Mutating a nanobody against a BON domain-containing protein

The target is a BON domain-containing protein from Planctomycetia, possibly just one domain of it: MKSTSSHQLTTLSRKASMKADSRNEITRAAREVLSASSVRELRFLRVDGNTSHLELTGRVGSYYHKQLAQETIRQVARGMQMVNRVQVTA

The starting nanobody, numbered sequentially rather than by an antibody scheme, is: QVQLVESGGGLVQAGDSLRLSCAASGRTFDVVLMGWFRQAPGKERERVASILTITGSTDYADSVKGRFTISRDNAKRTLYLQMNTLKPEDTAVYYCAALSFSARYYWGQGTQVTVSS

Predicted structure:
Amino acid sequence: MKSTSSHQLTTLSRKASMKADSRNEITRAAREVLSASSVRELRFLRVDGNTSHLELTGRVGSYYHKQLAQETIRQVARGMQMVNRVQVTA
Amino acid sequence: QVQLVESGGGLVQAGDSLRLSCAASGRTFDVVLMGWFRQAPGKERERVASILTITGSTDYADSVKGRFTISRDNAKRTLYLQMNTLKPEDTAVYYCAALSFSARYYWGQGTQVTVSS
């Protein structure tokens, strides 16, 4: 009988599921904060999440807007690392 | 650092309504999302409904859409789940949950909901 092994595997599966769920919810919150922004250039930026970081992509017309997008996301995603790949196309 | 206490569970008949409450205390301004999860015997815990604190946007599991409504009262720091048209498959322990900005979940103790046919 390996009830201890089976219980342990079930517990590990639950922890992995909850960790993935929390990352998904933080990513969704980041997307919503950008889409609800009063700053037009932020509304169409993309946020994608993986096991290690959030990735911010898209195009803006200034470094000011690139930094603003990063700071906006940081306020809702303090527990995740962020890669800012937004392109500045003046 | 967030404490959650559920109440309002009980035994009801199919078709009945029930309202769950969750009192939140502690560092609640660090919370990005609050929600309700449930776990039936022998099943994995599943998300039922959630609400983003910043935008108020809600999300529901398909199995409860149109029947359940999540809401919150910020002044009372209370989260609600209005459950209408209850079915026996809604029988479960219901947990209040809060997701912090640091991606950590906090959980209540759970409240039993039993729906008899």

Every structure and every effect on binding described here is a computer prediction, not a measurement.

1. What does T55R+S57L do to the starting nanobody? Both positions are in CDR2, where T55 grazes target E32 and S57 hydrogen-bonds to it. Predicted affinity is lower, so the starting sequence remains the working design. The candidate has no reliable modelled pose. Leucine cannot make serine's side-chain hydrogen bond, which may matter, but the bulky arginine could also be responsible.

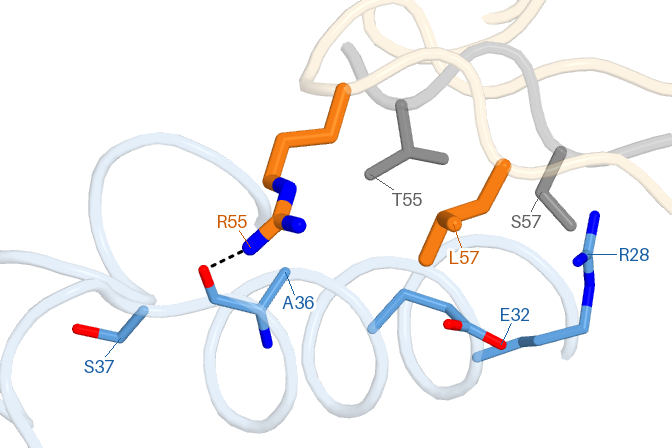
T55R+S57L is shown with old side chains in gray, new ones in orange, and target R28, E32, A36 and S37 in blue. In every panel, a dashed line is a polar contact in that particular model; a bond that most other predictions lack is treated as absent in the text.

2. How does F29S+S102Y fare? F29 in CDR1 has no lasting contact with the target, and S102 in CDR3 only brushes target G79. This candidate comes out ahead in the prediction and becomes the working design. S29 also stays clear of the target, while Y102 rests against target R78. An aromatic ring suits arginine's long, flat-tipped side chain, a plausible source of the gain, although neither mutation is tested alone.

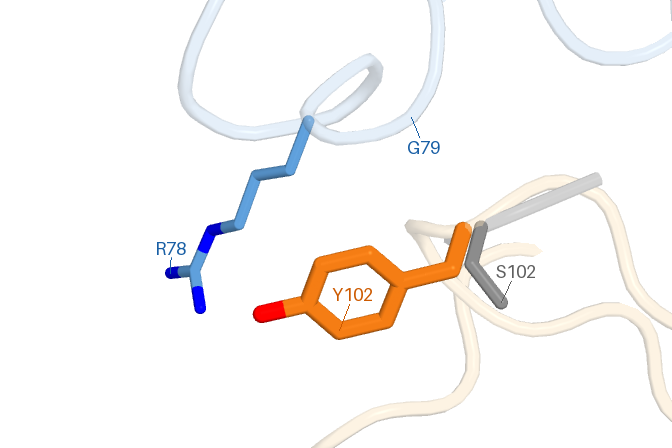
S102Y is shown beside target R78 and G79.

3. Does S29F+S100D make a difference? It restores phenylalanine in CDR1, where S29 makes no stable contact, and replaces a CDR3 serine that skims target I26. Predicted affinity is about the same, and neither mutation is kept. F29 still finds no steady partner, and D100 meets target I26 as lightly as serine does. Both positions seem too peripheral for these substitutions to matter much.

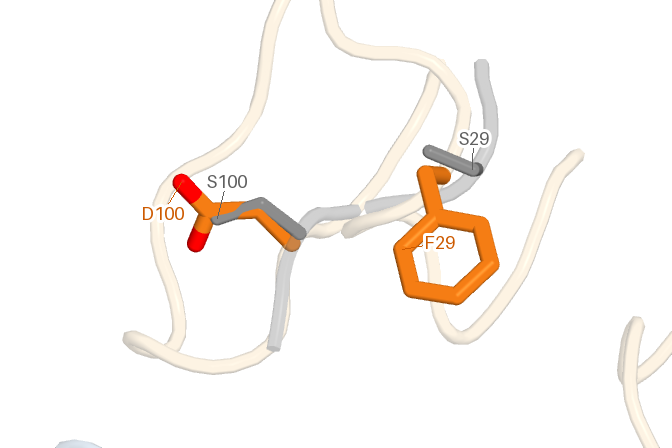
S29F+S100D is shown, with no target residue near enough to draw.

4. What happens with F101W+Y102R in CDR3? F101 lies against target V76 and R78, and its backbone hydrogen-bonds to the backbone of target R78 and G79. Y102 also leans on R78. The pair is predicted to weaken binding and is dropped. W101 touches target V76, R78 and G79 but lacks the backbone bonds, and R102 has no steady contact. The salt bridge from binder R47 to target E25 and the hydrogen bond from binder Y105 to target D21 also disappear. The larger ring may disturb the backbone pairing, and the new arginine may be repelled by target R78.

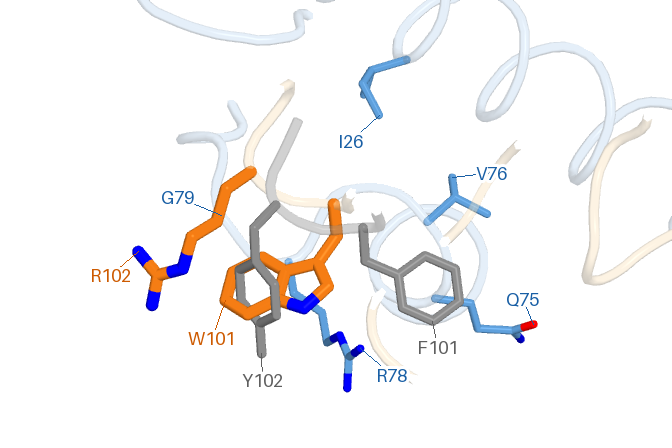
F101W+Y102R appears with target I26, Q75, V76, R78 and G79.

5. What is the effect of L33S? This CDR1 leucine presses against target E25. Predicted affinity is far higher, and the mutation joins the working design. S33 keeps the contact with E25 and adds a hydrogen bond to it. In the binder's framework, F37 gains contact with target M18 and D21, and R47 forms a salt bridge with target D21. A small hydroxyl group probably suits the charged glutamate better than a greasy side chain does, and the reduced bulk may let the framework settle against the target helix.

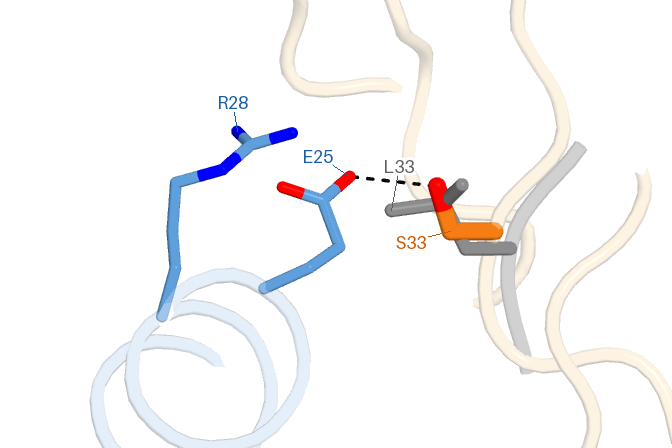
L33S is shown next to target E25 and R28.

6. How do two threonines in CDR3, L99T+Y105T, perform? L99 nestles among target S22, E25 and I26, while Y105 covers target M18 and S22 and hydrogen-bonds to target D21. The predicted effect is strongly negative, so the working design stands. T99 keeps the same neighbours, but T105 retains only S22, through a hydrogen bond. Binder R45 replaces R47 in the salt bridge to target D21, and binder F37 and L52 lose target M18 and E25, respectively. Threonine may be too short to cover this helix, though the loss cannot be divided between the two sites.

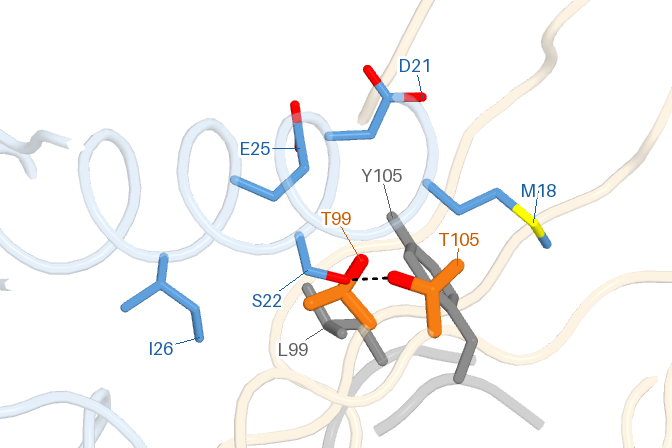
L99T+Y105T is drawn with target M18, D21, S22, E25 and I26.

7. What about L99M+Y102W in the same loop? The leucine contacts target S22, E25 and I26, and the tyrosine contacts target R78. The candidate comes out behind in the prediction and is set aside. M99 keeps leucine's partners, W102 reaches target G79 as well as R78, and binder S57 gains packing against target E32. However, binder F101 loses its backbone bond to target G79, and binder T55 its hydrogen bond to target E32. The added contact may not make up for those bonds.

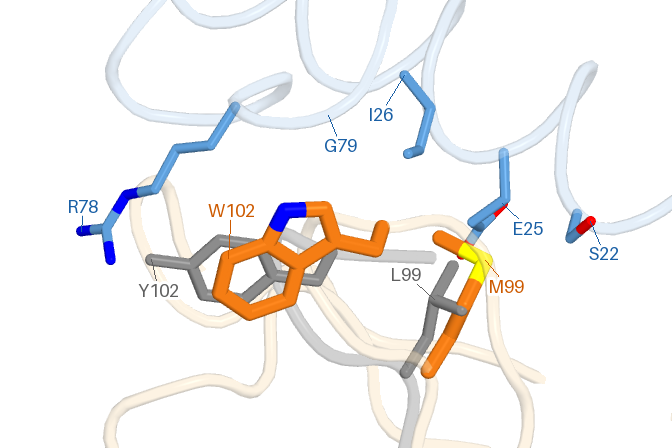
L99M+Y102W appears alongside target S22, E25, I26, R78 and G79.

8. How does the interface respond to V32L+L52F? V32 in CDR1 touches target V76, and L52 in CDR2 lies across target E25, R28, A29 and E32. The pair is predicted to impair binding severely and is not kept. L32 additionally reaches target I26 and A29, and F52 has leucine's neighbours. Elsewhere, binder F37 loses target D21, and binder S57 loses its hydrogen bond to target R28. Extra bulk at either site may hold the surfaces slightly apart.

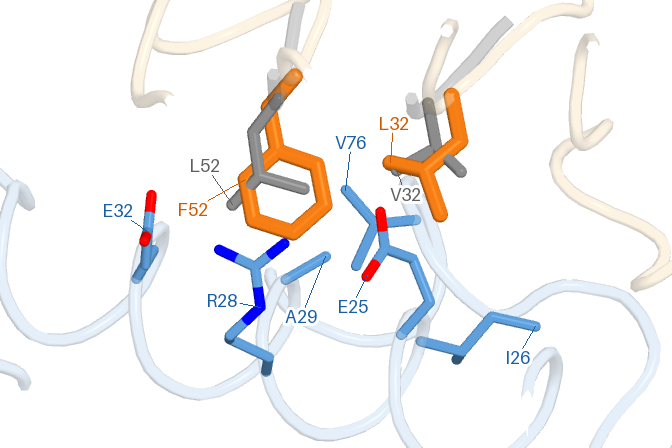
V32L+L52F is shown among target E25, I26, R28, A29, E32 and V76.

9. Where does L52W+Y102V lead? L52 in CDR2 sits on the target helix at E25, R28, A29 and E32, and Y102 in CDR3 lies along target R78. Predicted affinity is far lower, leaving the working design unchanged. The complex cannot be modelled with confidence, so the new contacts are unknown. Tryptophan may be too large for its site, and valine offers the target arginine much less surface than tyrosine does.

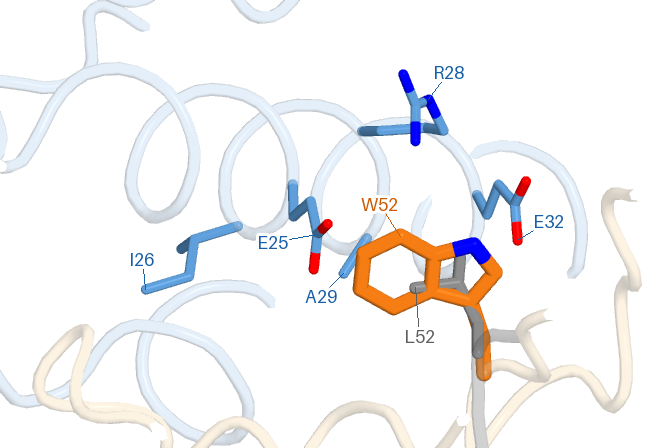
L52W is drawn with target E25, I26, R28, A29 and E32.

10. What follows from L99R+F101P in CDR3? L99 meets target S22, E25 and I26, while F101 touches target V76 and pairs its backbone with target R78 and G79. The candidate comes out far behind in the prediction and is discarded. No dependable pose emerges to explain why. Proline lacks a backbone NH and restricts the loop's shape, so it could disrupt the pairing, while arginine would bring a long, charged side chain close to hydrophobic target I26.

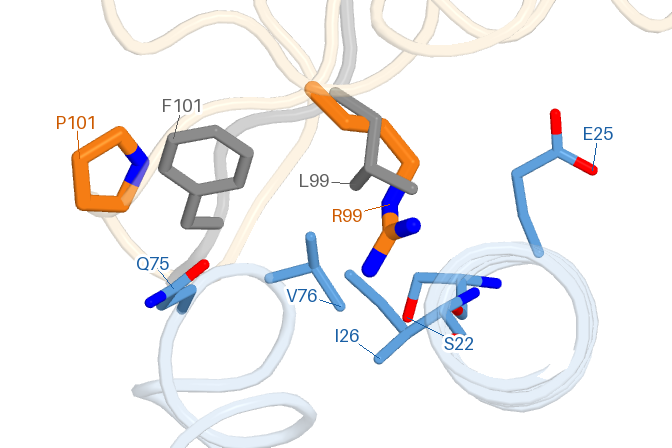
L99R+F101P is laid onto the working design's pose, with target S22, E25, I26, Q75 and V76.

11. How does S50Q+D59I in CDR2 compare? S50 hydrogen-bonds to target E25 and R28, whereas D59 makes only glancing contact with R28. The predicted effect is large and negative, and the working design is retained. The candidate's placement on the target is uncertain. Glutamine can form hydrogen bonds but may be too long to reproduce serine's, and isoleucine removes a negative charge near the target arginine.

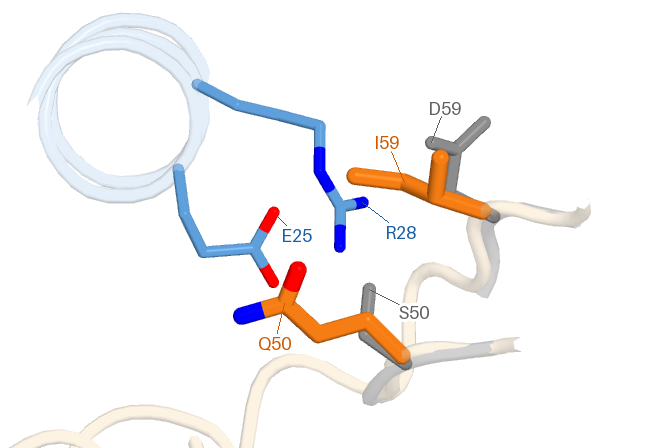
S50Q+D59I is overlaid on the working design's pose beside target E25 and R28.

12. What does S50I+S57R bring? These CDR2 serines both form hydrogen bonds, S50 with target E25 and R28, and S57 with target R28 and E32. The mutations are predicted to weaken binding greatly and are left behind. With no trustworthy structure, the reason is a matter of inference. Isoleucine has no hydroxyl for these charged partners, and arginine, although it could pair with target E32, might crowd or repel target R28.

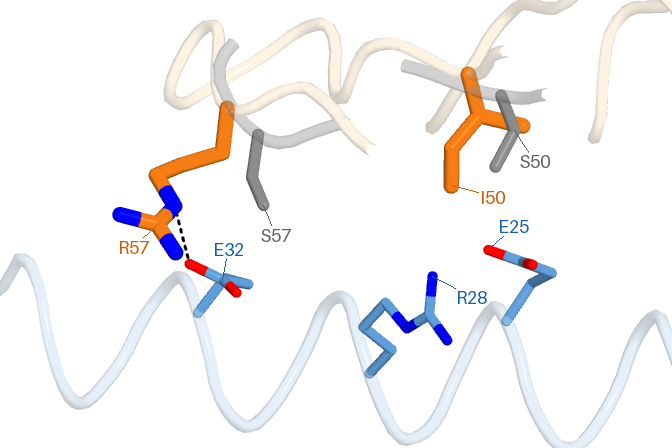
S50I+S57R appears with target E25, R28 and E32.

13. What comes of I54M+F101L? I54 in CDR2 and F101 in CDR3 both touch target V76, and F101 also makes backbone hydrogen bonds with target R78 and G79. The pair is predicted to improve binding and enters the working design. M54 spans target V33, Q75 and V76, while L101 lies against target V76 and R78 with the backbone bonds intact. At target E32, binder S57 gains packing and binder T55 loses its hydrogen bond. Flexible methionine and compact leucine may fit this largely hydrophobic patch better, though their contributions are not separated.

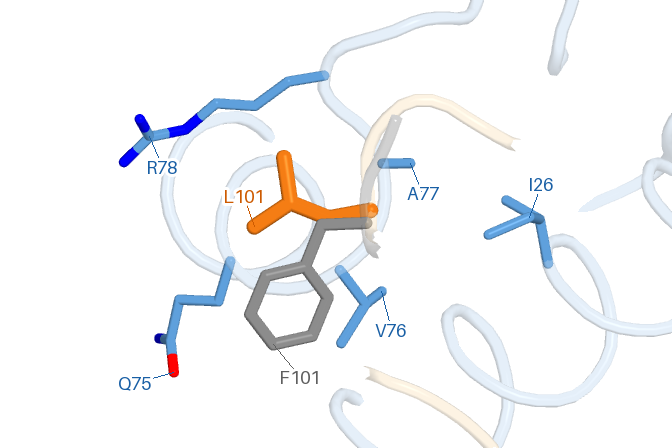
F101L is shown with target I26, Q75, V76, A77 and R78.

14. What does V32L do on its own? The CDR1 valine rests on target V76. Predicted affinity is lower, so valine stays. L32 again extends to target I26 and A29, and binder T55 and Y102 gain hydrogen bonds to target E32 and R78, respectively. Yet binder L99 loses its contact with target I26, suggesting that the new leucine displaces a useful neighbour. V32L may therefore explain part of the loss in candidate 8, although the surrounding sequence differs.

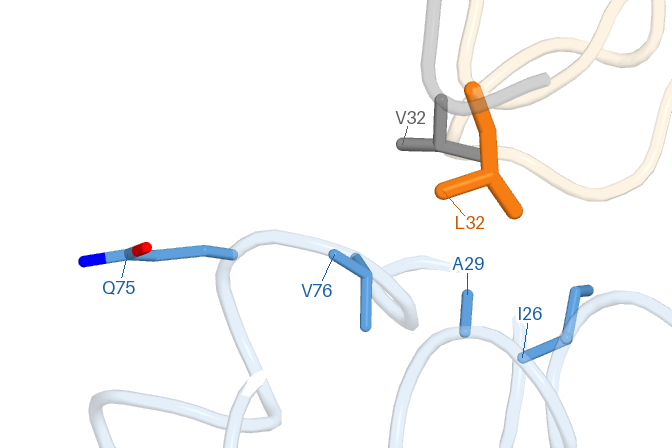
V32L is drawn beside target I26, A29, Q75 and V76.

15. How does Y105L play out? This CDR3 tyrosine lies over target M18 and S22 and hydrogen-bonds to target D21. The mutation is predicted to impair binding sharply and is not adopted. L105 touches D21 and S22 but loses M18 and the hydrogen bond, and the nanobody shifts. Binder S33 lets go of target E25, binder F37 trades target M18 for E25, and binder R47 moves against the similarly charged target R28. Tyrosine's ring and hydroxyl appear to help hold the whole nanobody in position.

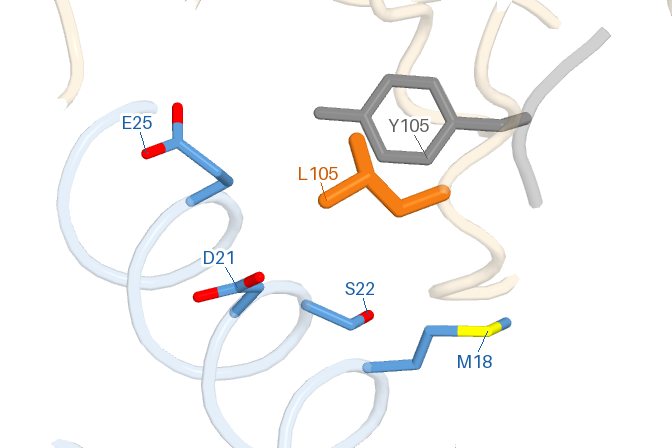
Y105L appears with target M18, D21, S22 and E25.

16. What results from T58V+L99I? T58 in CDR2 just reaches target R28, and L99 in CDR3 fits against target S22, E25 and I26. Predicted affinity is much lower, and neither mutation is carried forward. The modelled pose is too uncertain for contacts to explain the drop. Isoleucine branches closer to the backbone than leucine and may fit poorly, but the loss of threonine's hydroxyl could also contribute.

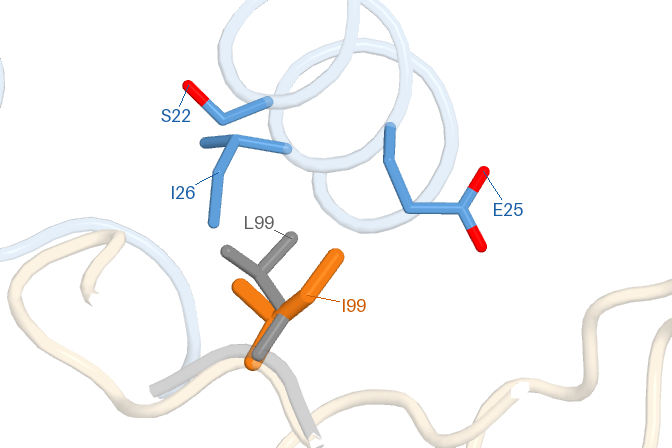
L99I is placed on the working design's pose, with target S22, E25 and I26.

The best design overall is candidate 13, which carries F29S+L33S+I54M+F101L+S102Y and has a confidently modelled interface. Its predicted affinity is far higher than the starting nanobody's, and its sequence is: QVQLVESGGGLVQAGDSLRLSCAASGRTSDVVSMGWFRQAPGKERERVASILTMTGSTDYADSVKGRFTISRDNAKRTLYLQMNTLKPEDTAVYYCAALSLYARYYWGQGTQVTVSS

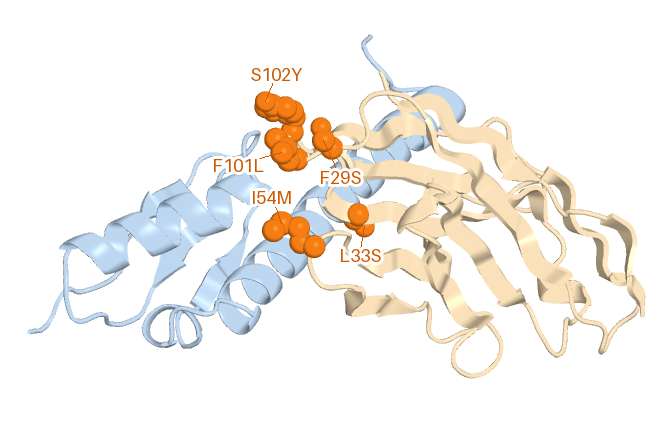
The final complex shows the target in pale blue, the binder in pale orange, and side chains that differ from the start as orange spheres.

What does this target want from a binder? Opposite its charged helical stripe of E25, R28 and E32, the predictions favor small hydrogen-bonding side chains: serines at binder positions 33, 50 and 57, with leucine at 52. The evidence is clearest at 33, which is mutated alone. Around target M18, D21 and S22, they favor tyrosine at binder position 105, supported by framework residues F37, R47 and W107.

For target I26, V33 and V76, the predictions favor moderately sized hydrophobic side chains, namely binder V32, M54, L99 and L101. The backbone at binder position 101 pairs with target R78 and G79, and binder Y102 lies against R78.

The predictions disfavor leucine at binder positions 32, 33 and 105. On the less direct evidence of paired mutations, they also disfavor aromatic rings at 52, larger replacements for the serines at 50 and 57, every tested substitute for L99, and changes that break the backbone pairing at 101. Reaching more of the target brings no predicted benefit in itself, so the contacts lost by neighbouring residues deserve equal attention.